# Tuning a minibinder against a DUF7878 domain

The target is a DUF7878 domain-containing protein from Enterobacteriaceae.

Target sequence: MERIPGKCEMIIHYKNLSLGALSEGPQLLAEVEGELIISIRGESIFSEKGILLLEFAKEVSSWLSSDNDVFLYESMDFEDSPIIFFQKQPNGLWLIGSAWDRKTYPDIMSDVLKEACKSFINELVDDLKSYGLDCKCYLQSL

Starting binder sequence: MRRRRYERSRRFEVDLEILRPLRREARAAGDEEGLRAIDEIFLRVYDEEKAELRAARARRARR

The two are predicted to dock like this:
């Protein structure tokens, strides 16, 4: 039986990329902002302006490399925490949520989640490169 | 109910203003050891600011 890839099942993307003082190096972690959007099966489950996109990408890339069962994103710009989390459940599916929303999304396959993360990171890297900014050295190898 | 934003400390912002021109000069001079040292300092400053934020969260939670 052929399994259909879930390439539209989960999407992590952003809009309105904003650069601060146009710094180089790790200062970009504190300056690259945008509206971060997470969609699951066509529903926007997270949408927030003013997210430090490179900080988020760095945290996600670290988690991808570590293969840990828990990801907690804590932003330097918010007292609330975690503003995004992923948690692997005993059945092997991932629970996704946020401190800003009581609803959680428990049926996400590992490959779907990881591909959404990789796609987001690659899009951000390419976008920053078009501004002449190299951010690869702050990200773990995908 | 409302998103609770964290306002970065004045110390963090001053440290960034100091590090930015130093990094620019090291880059222009091709000083790779200097760049690494400056980047390590920034990452330490960044980690200290996040630690300050975690301490603030802990203080609020103990009320």
């Amino acid at each position: 039986m052929e399994r259909i890839p879930g390439k539209c099942e989960m999407i992590i993307h952003y809009k309105n990329l904003s650069l601060g003082a146009l710094s180089e190096g790790p200062q970009l972690l504190a300056e690259v902002e945008g509206e971060l959007i997470i969609s699951i099966r066509g529903e926007s489950i997270f949408s927030e302006k003013g997210i430090l996109l490179l900080e988020f990408a760095k945290e996600v890339s670290s988690w991808l490399s570590s293969d840990n069962d828990v990801f907690l994103y804590e932003s330097m710009d918010f007292e609330d925490s975690p503003i995004i989390f992923f948690q692997k459940q005993p059945n092997g599916l991932w629970l996704i949520g946020s401190a800003w929303d009581r609803k959680t999304y428990p049926d996400i396959m590992s490959d779907v989640l990881k591909e959404a993360c990789k796609s987001f990171i690659n899009e951000l890297v390419d976008d920053l490169k078009s501004y002449g900014l190299d951010c690869k050295c702050y990200l773990q190898s995908l | 109910m409302r998103r609770r934003r964290y306002e970065r400390s004045r110390r963090f912002e001053v440290d960034l203003e100091i590090l930015r021109p130093l990094r620019r000069e090291a880059r222009a001079a091709g000083d790779e050891e200097g760049l690494r040292a400056i980047d390590e300092i920034f990452l330490r400053v960044y980690d200290e600011e996040k630690a300050e934020l975690r301490a603030a969260r802990a203080r609020r939670a103990r009320r």

None of these binders was made or tested; all structures and binding effects are predictions.

## Round 1: R5M and L19I

R5M and L19I made the modelled binder much less sticky. In the binder's N-terminal loop, R5 had rested against target F78; methionine only grazed it, and binder R3 lost its F78 contact too. Position 19, in the first helix, hardly reached the target either way. These small changes did not readily explain the drop.

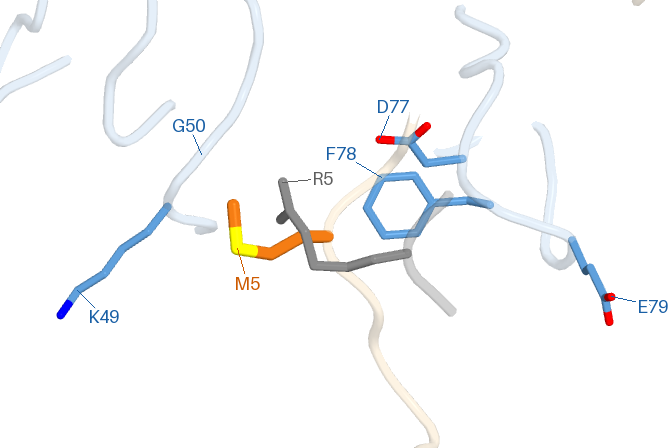
R5M near target D77 and F78, with the old side chain gray, the new one orange and target residues blue. Throughout, dashed lines are the polar contacts of just the one model drawn; only those that persist from model to model count as bonds in the text.

## Round 2: R23E and L53F

In the model, R23E and L53F appeared to leave the binder far worse at binding. First-helix R23 had leaned on target E24, which glutamate scarcely reached, plausibly because like charges repel. In the second helix, the bulkier F53 traded leucine's contacts with target M76 and E79 for E74 and F78. Either substitution could have been responsible.

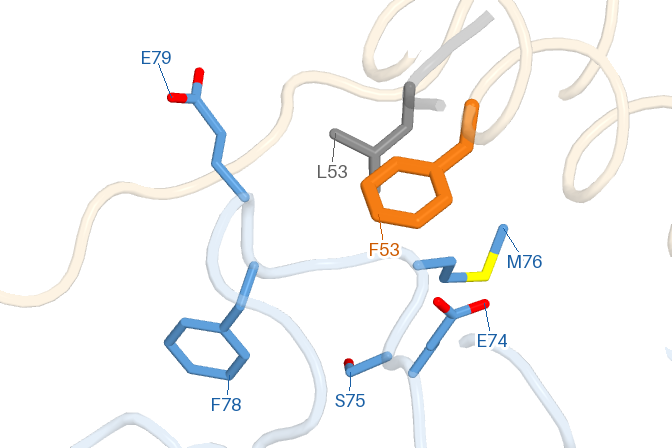
L53F beside target E74, M76, F78 and E79.

## Round 3: R4Q and R8D

R4Q and R8D were predicted to make the binder far less potent than the parent. The variant could not be placed reliably on the target. The two loop arginines had formed salt bridges, R4 with target D80 and R8 with target D77. Removing both positive charges and adding a negative one probably suited this acidic loop poorly.

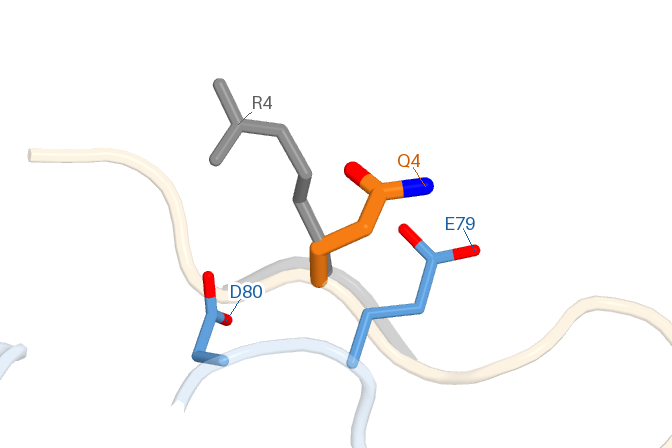
R4Q near target E79 and D80.

## Round 4: R2M and R5S

With R2M and R5S, the modelled binder held the target about as firmly, and the parent stayed. Position 2 remained peripheral. Serine gave up R5's packing against target F78, so losing that contact was unlikely to be the whole explanation for round 1.

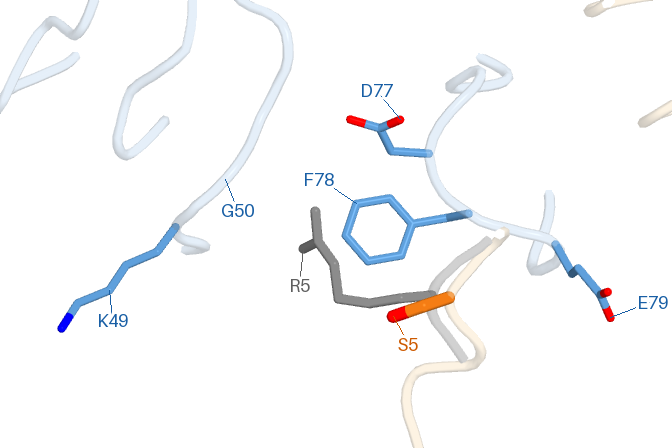
R5S near target D77, F78 and E79.

## Round 5: R4H and P21E

Predicted binding improved after R4H and P21E. Histidine kept the binder's backbone hydrogen bonds to target E79 and D80, and replaced the D80 salt bridge with a hydrogen bond. Position 21 had no lasting target contact either way, though removing a proline may have steadied the first helix. Neither substitution could be credited alone, and both entered the new parent.

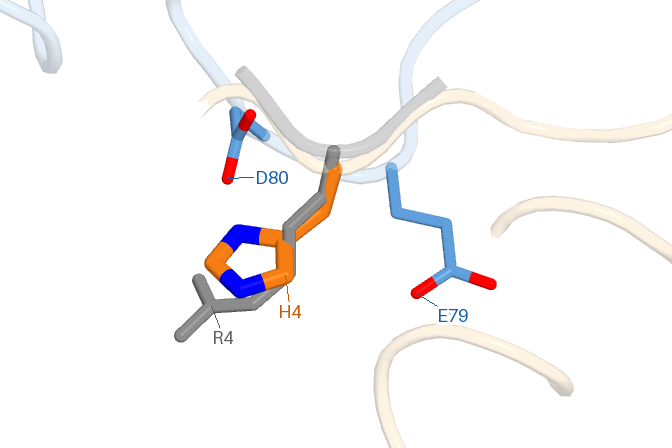
R4H beside target E79 and D80.

## Round 6: R27K and E49P

With R27K and E49P introduced, computed affinity fell sharply. No dependable binding arrangement emerged. Binder R27 had paired with target E24, and binder E49 had lain against target M76. Lysine preserves charge, whereas proline lacks the backbone NH that a helix relies on, making a disrupted second helix the likelier cause.

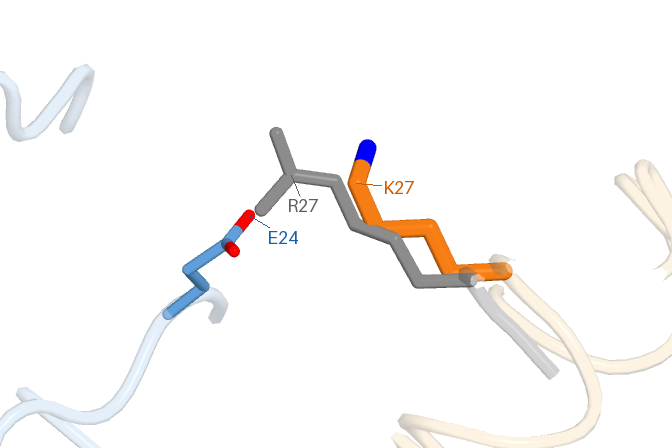
R27K near target E24, with the variant laid onto the parent's pose.

## Round 7: R27K and L43I

R27K and L43I left the modelled binder no more or less sticky, and were not kept. Lysine maintained the salt bridge to target E24, strengthening the case against proline in round 6. Second-helix I43 only brushed target P26, where leucine had packed, at no evident cost.

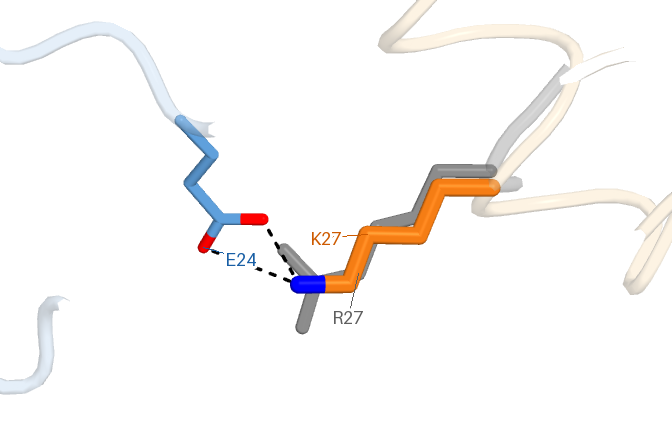
R27K beside target E24.

## Round 8: F42L and R60L

In the model, F42L and R60L appeared to leave the binder worse at binding. L42 still sat against target P26 and Q27, as phenylalanine had. Near the second helix's end, however, L60 lost arginine's salt bridges to target E79 and D80. A hydrophobic side chain seemed a poor partner for those carboxylates.

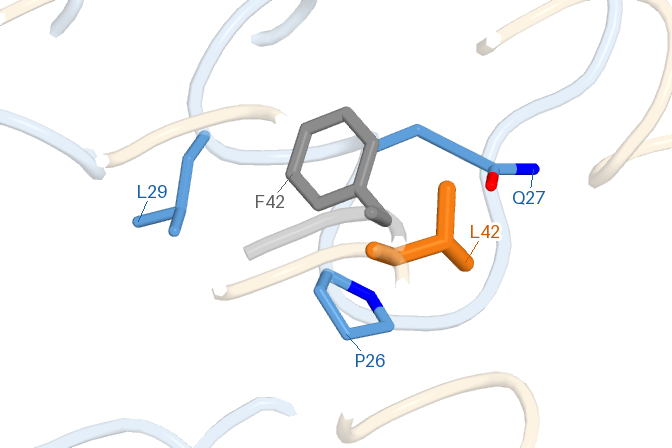
F42L beside target P26, Q27 and L29.

## Round 9: R27V and I41A

R27V and I41A were expected to leave the binder about as potent as the parent, which was retained. Valine lost contact with target E24, and binder R23 also lost its salt bridge there. Position 41 had no consistent target contact before or after. Charge pairing with E24 looked dispensable.

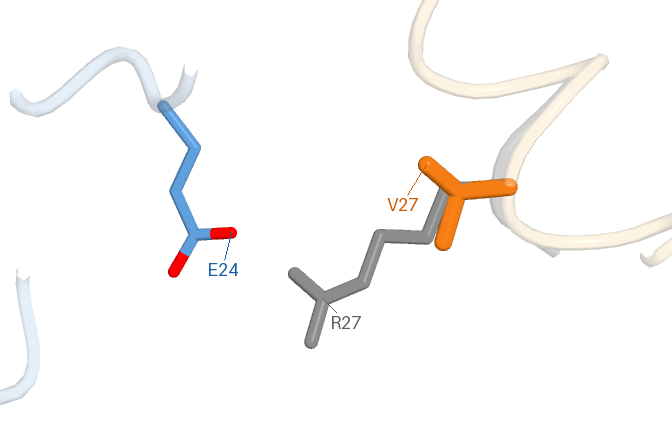
R27V near target E24.

## Round 10: R27F and F42L

With R27F and F42L, the binder was predicted to hold on about as firmly, so the parent stood. Both binder salt bridges to target E24 vanished again, while L42 packed against target P26 but no longer Q27. Tolerance of F42L here pointed to R60L as the costly substitution in round 8.

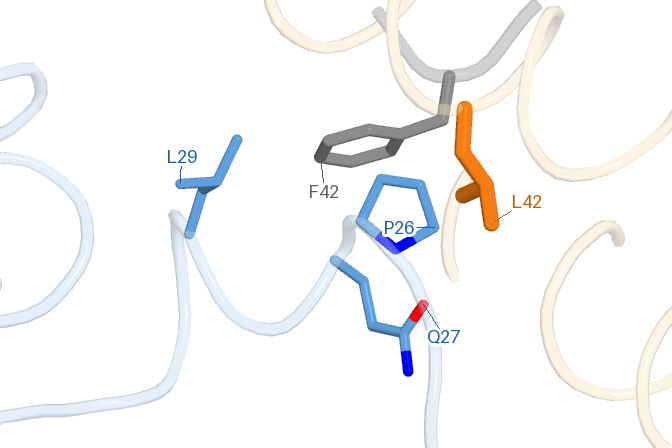
F42L beside target P26, Q27 and L29.

## Round 11: R5K and K50S

Computed binding after R5K and K50S was greatly reduced. K5 preserved the contact with target F78. Second-helix K50 had formed a salt bridge with target E55, hydrogen-bonded to the E74 backbone and packed against E74 and M76. Serine, short and uncharged, did none of this, which probably explained the loss.

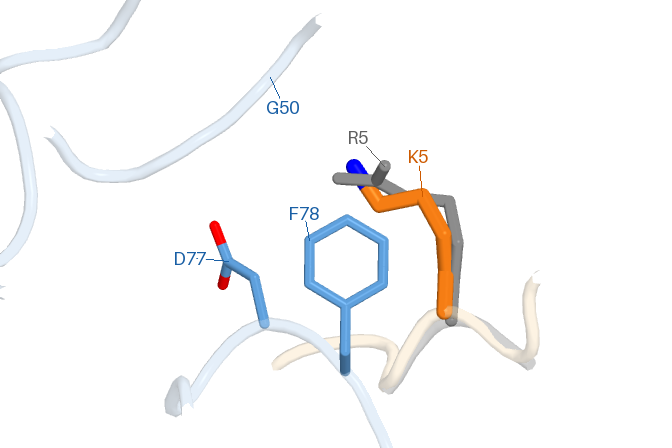
R5K near target D77 and F78.

## Round 12: H4F and R57Y

Once H4F and R57Y were introduced, predicted affinity dropped steeply. F4 kept the backbone pairing with target E79 but lost the hydrogen bonds to D80. Second-helix Y57 lay against target E79 and D80, without arginine's salt bridge to E74 or hydrogen bond to the E79 backbone. Both rings sacrificed polar contacts, so the blame could not be assigned.

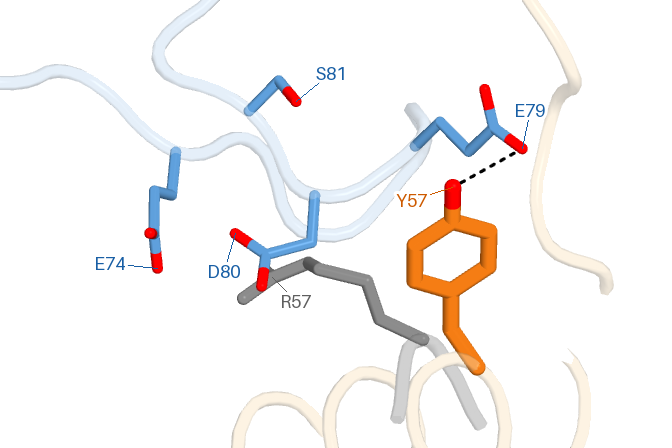
R57Y beside target E74, E79, D80 and S81.

## Round 13: R20K and L53V

R20K and L53V made the modelled binder stickier. First-helix K20 kept the salt bridge to target E31 and exchanged a hydrogen bond to S23 for packing against Q27 and E31. V53 retained target M76 but released E74. Elsewhere, binder Y46 gained contact with target L29, binder A56 with E79, and binder K50 paired with E59. The smaller valine may have let the second helix settle better, though neither substitution was tried alone. Both joined the parent.

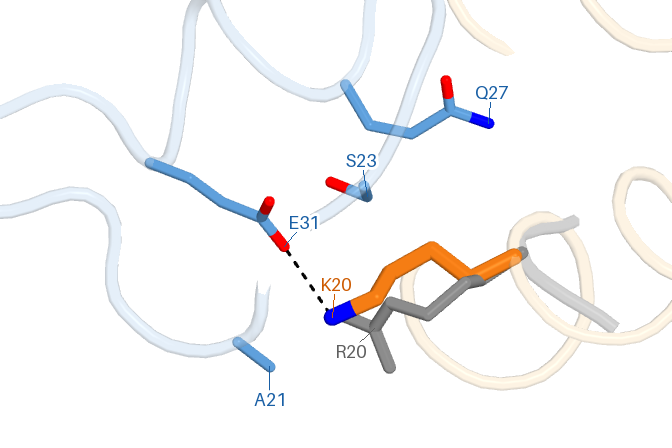
R20K beside target S23, Q27 and E31.

## Round 14: M1L and R10E

In the model, M1L and R10E left the binder no better or worse at binding, and were set aside. L1 packed against target W100, like methionine, and also reached R102. Position 10 made no persistent target contact, which may be why its charge reversal was tolerated.

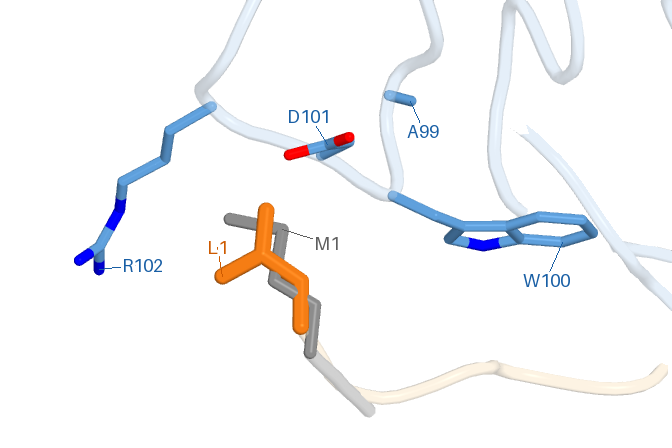
M1L beside target W100 and R102.

## Round 15: R2S and L16Y

R2S and L16Y were predicted to match the parent's potency, and were not adopted. Position 2 stayed on the fringe. First-helix Y16 kept leucine's contact with target Q27 and added a hydrogen bond to E31, but binder K20 lost its E31 salt bridge. One interaction may simply have replaced another.

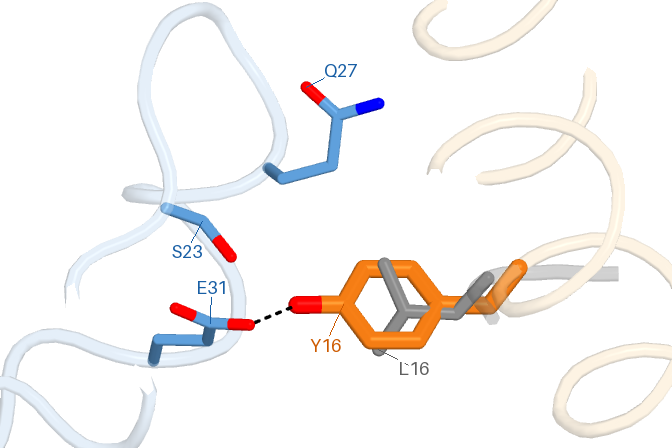
L16Y beside target Q27 and E31.

## Round 16: Y6L and R60H

With Y6L and R60H, the modelled binder held the target less firmly. In the binder's loop, L6 kept tyrosine's backbone pairing with target D77 and its packing along D77, F78 and E79. H60 replaced the salt bridge to target E79 with a hydrogen bond. Losing this charge echoed round 8, although the missing tyrosine ring could also have mattered.

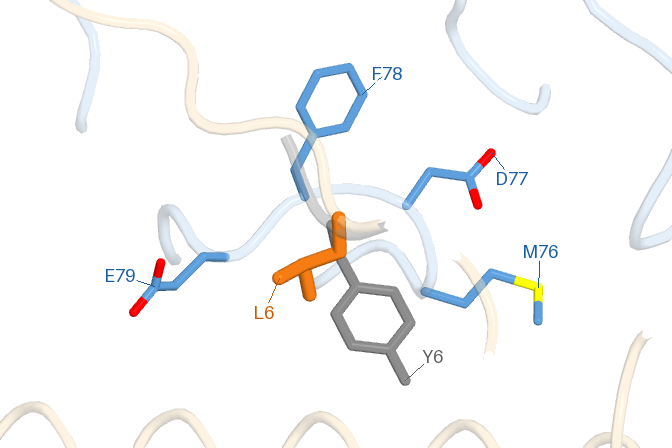
Y6L beside target D77, F78 and E79.

## Round 17: R27F and Y46V

Predicted binding was reduced after R27F and Y46V. F27 again left target E24, a change tolerated in round 10, so suspicion fell on position 46 in the second helix. Tyrosine had spanned target L29, E55 and M76 and hydrogen-bonded to E55. The shorter valine reached only M76.

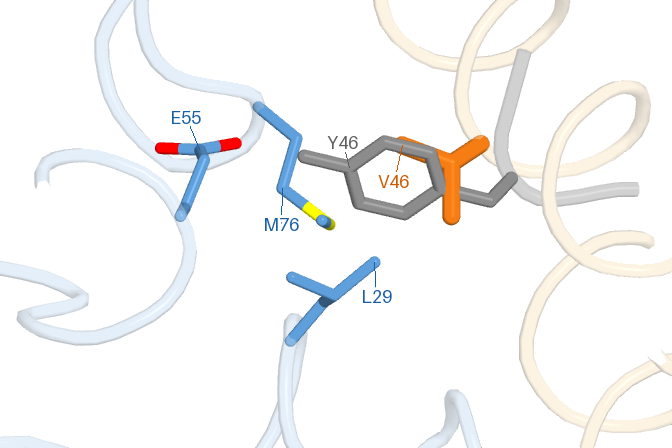
Y46V near target L29, E55 and M76.

## Round 18: Y6N and E49W

With Y6N and E49W introduced, computed affinity fell a long way. N6 kept the backbone pairing with target D77, but packed against E79 alone. W49 retained the contact with target M76 and added a hydrogen bond to its backbone. Meanwhile, binder H4 lost its backbone hydrogen bonds to target E79 and D80, suggesting that one or both substitutions had loosened the binder's loop.

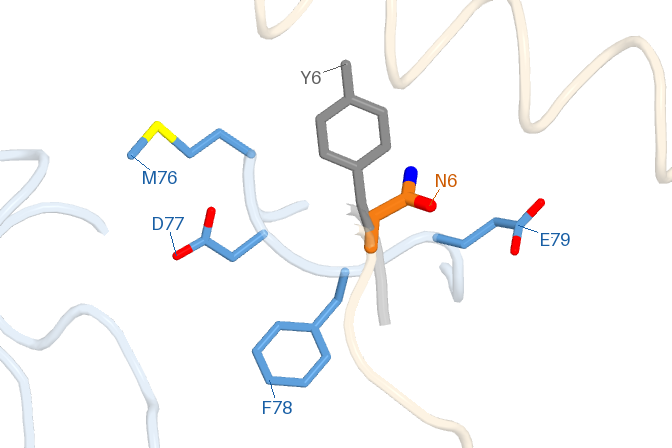
Y6N beside target D77, F78 and E79.

## Round 19: H4Y and L16K

H4Y and L16K left the binder's predicted stickiness about the same, and the parent stayed. Y4 lost histidine's side-chain hydrogen bond to target D80 but preserved the backbone bonds to E79 and D80, so a large ring could fit here. K16 added a salt bridge to target E31 without evident benefit.

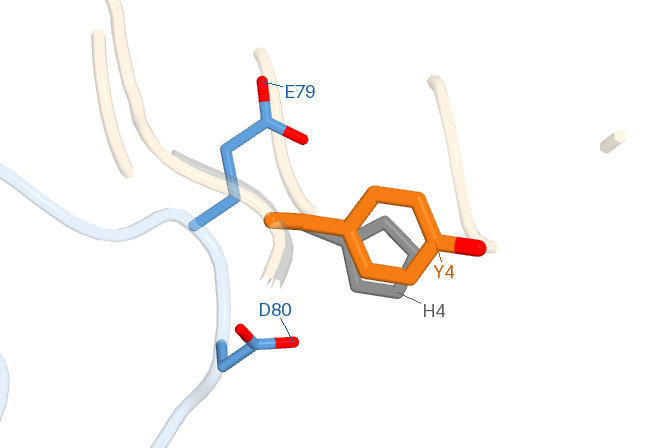
H4Y beside target E79 and D80.

## The resulting binder

The best design came from round 13 and carried R4H, R20K, P21E and L53V. It was predicted to bind better than the starting binder, with a confidently modelled interface.

Final binder sequence: MRRHRYERSRRFEVDLEILKELRREARAAGDEEGLRAIDEIFLRVYDEEKAEVRAARARRARR

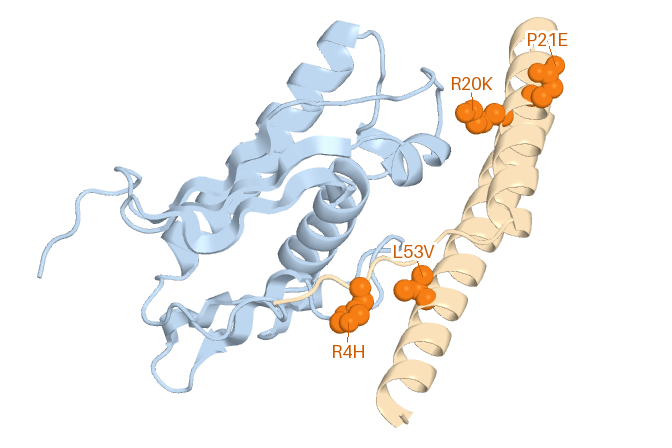
The whole final complex, with the target pale blue, the binder pale orange and side chains that differ from the start as orange spheres.

## What this target wants

The predictions favored a binder that grips the target's acidic E74–D80 loop with both its N-terminal loop and its second helix. Substitutions always came in pairs, so preferences at single positions remain inferences.

In the binder's loop, the models favored backbone hydrogen bonds from positions 4 and 6 to the target's D77–D80 stretch. Histidine or tyrosine suited position 4, tyrosine suited position 6, and arginine at 8 complemented target D77.

On the binder's second helix, they favored long, positive side chains: K50 toward target E55 and E59, R57 toward E74, and R60 toward E79. Binder Y46 supplied both reach and a hydrogen bond to target E55, while a compact hydrophobic residue at 53 suited target M76. On the first helix, K20 matched target E31. Binder positions 2, 10 and 27 were more forgiving, and extra bonds to target E31 brought no predicted gain.

The predictions argued against proline within the second helix, acidic residues facing target carboxylates, shortening binder Y46, and removing the positive charge at binder position 50, 57 or 60.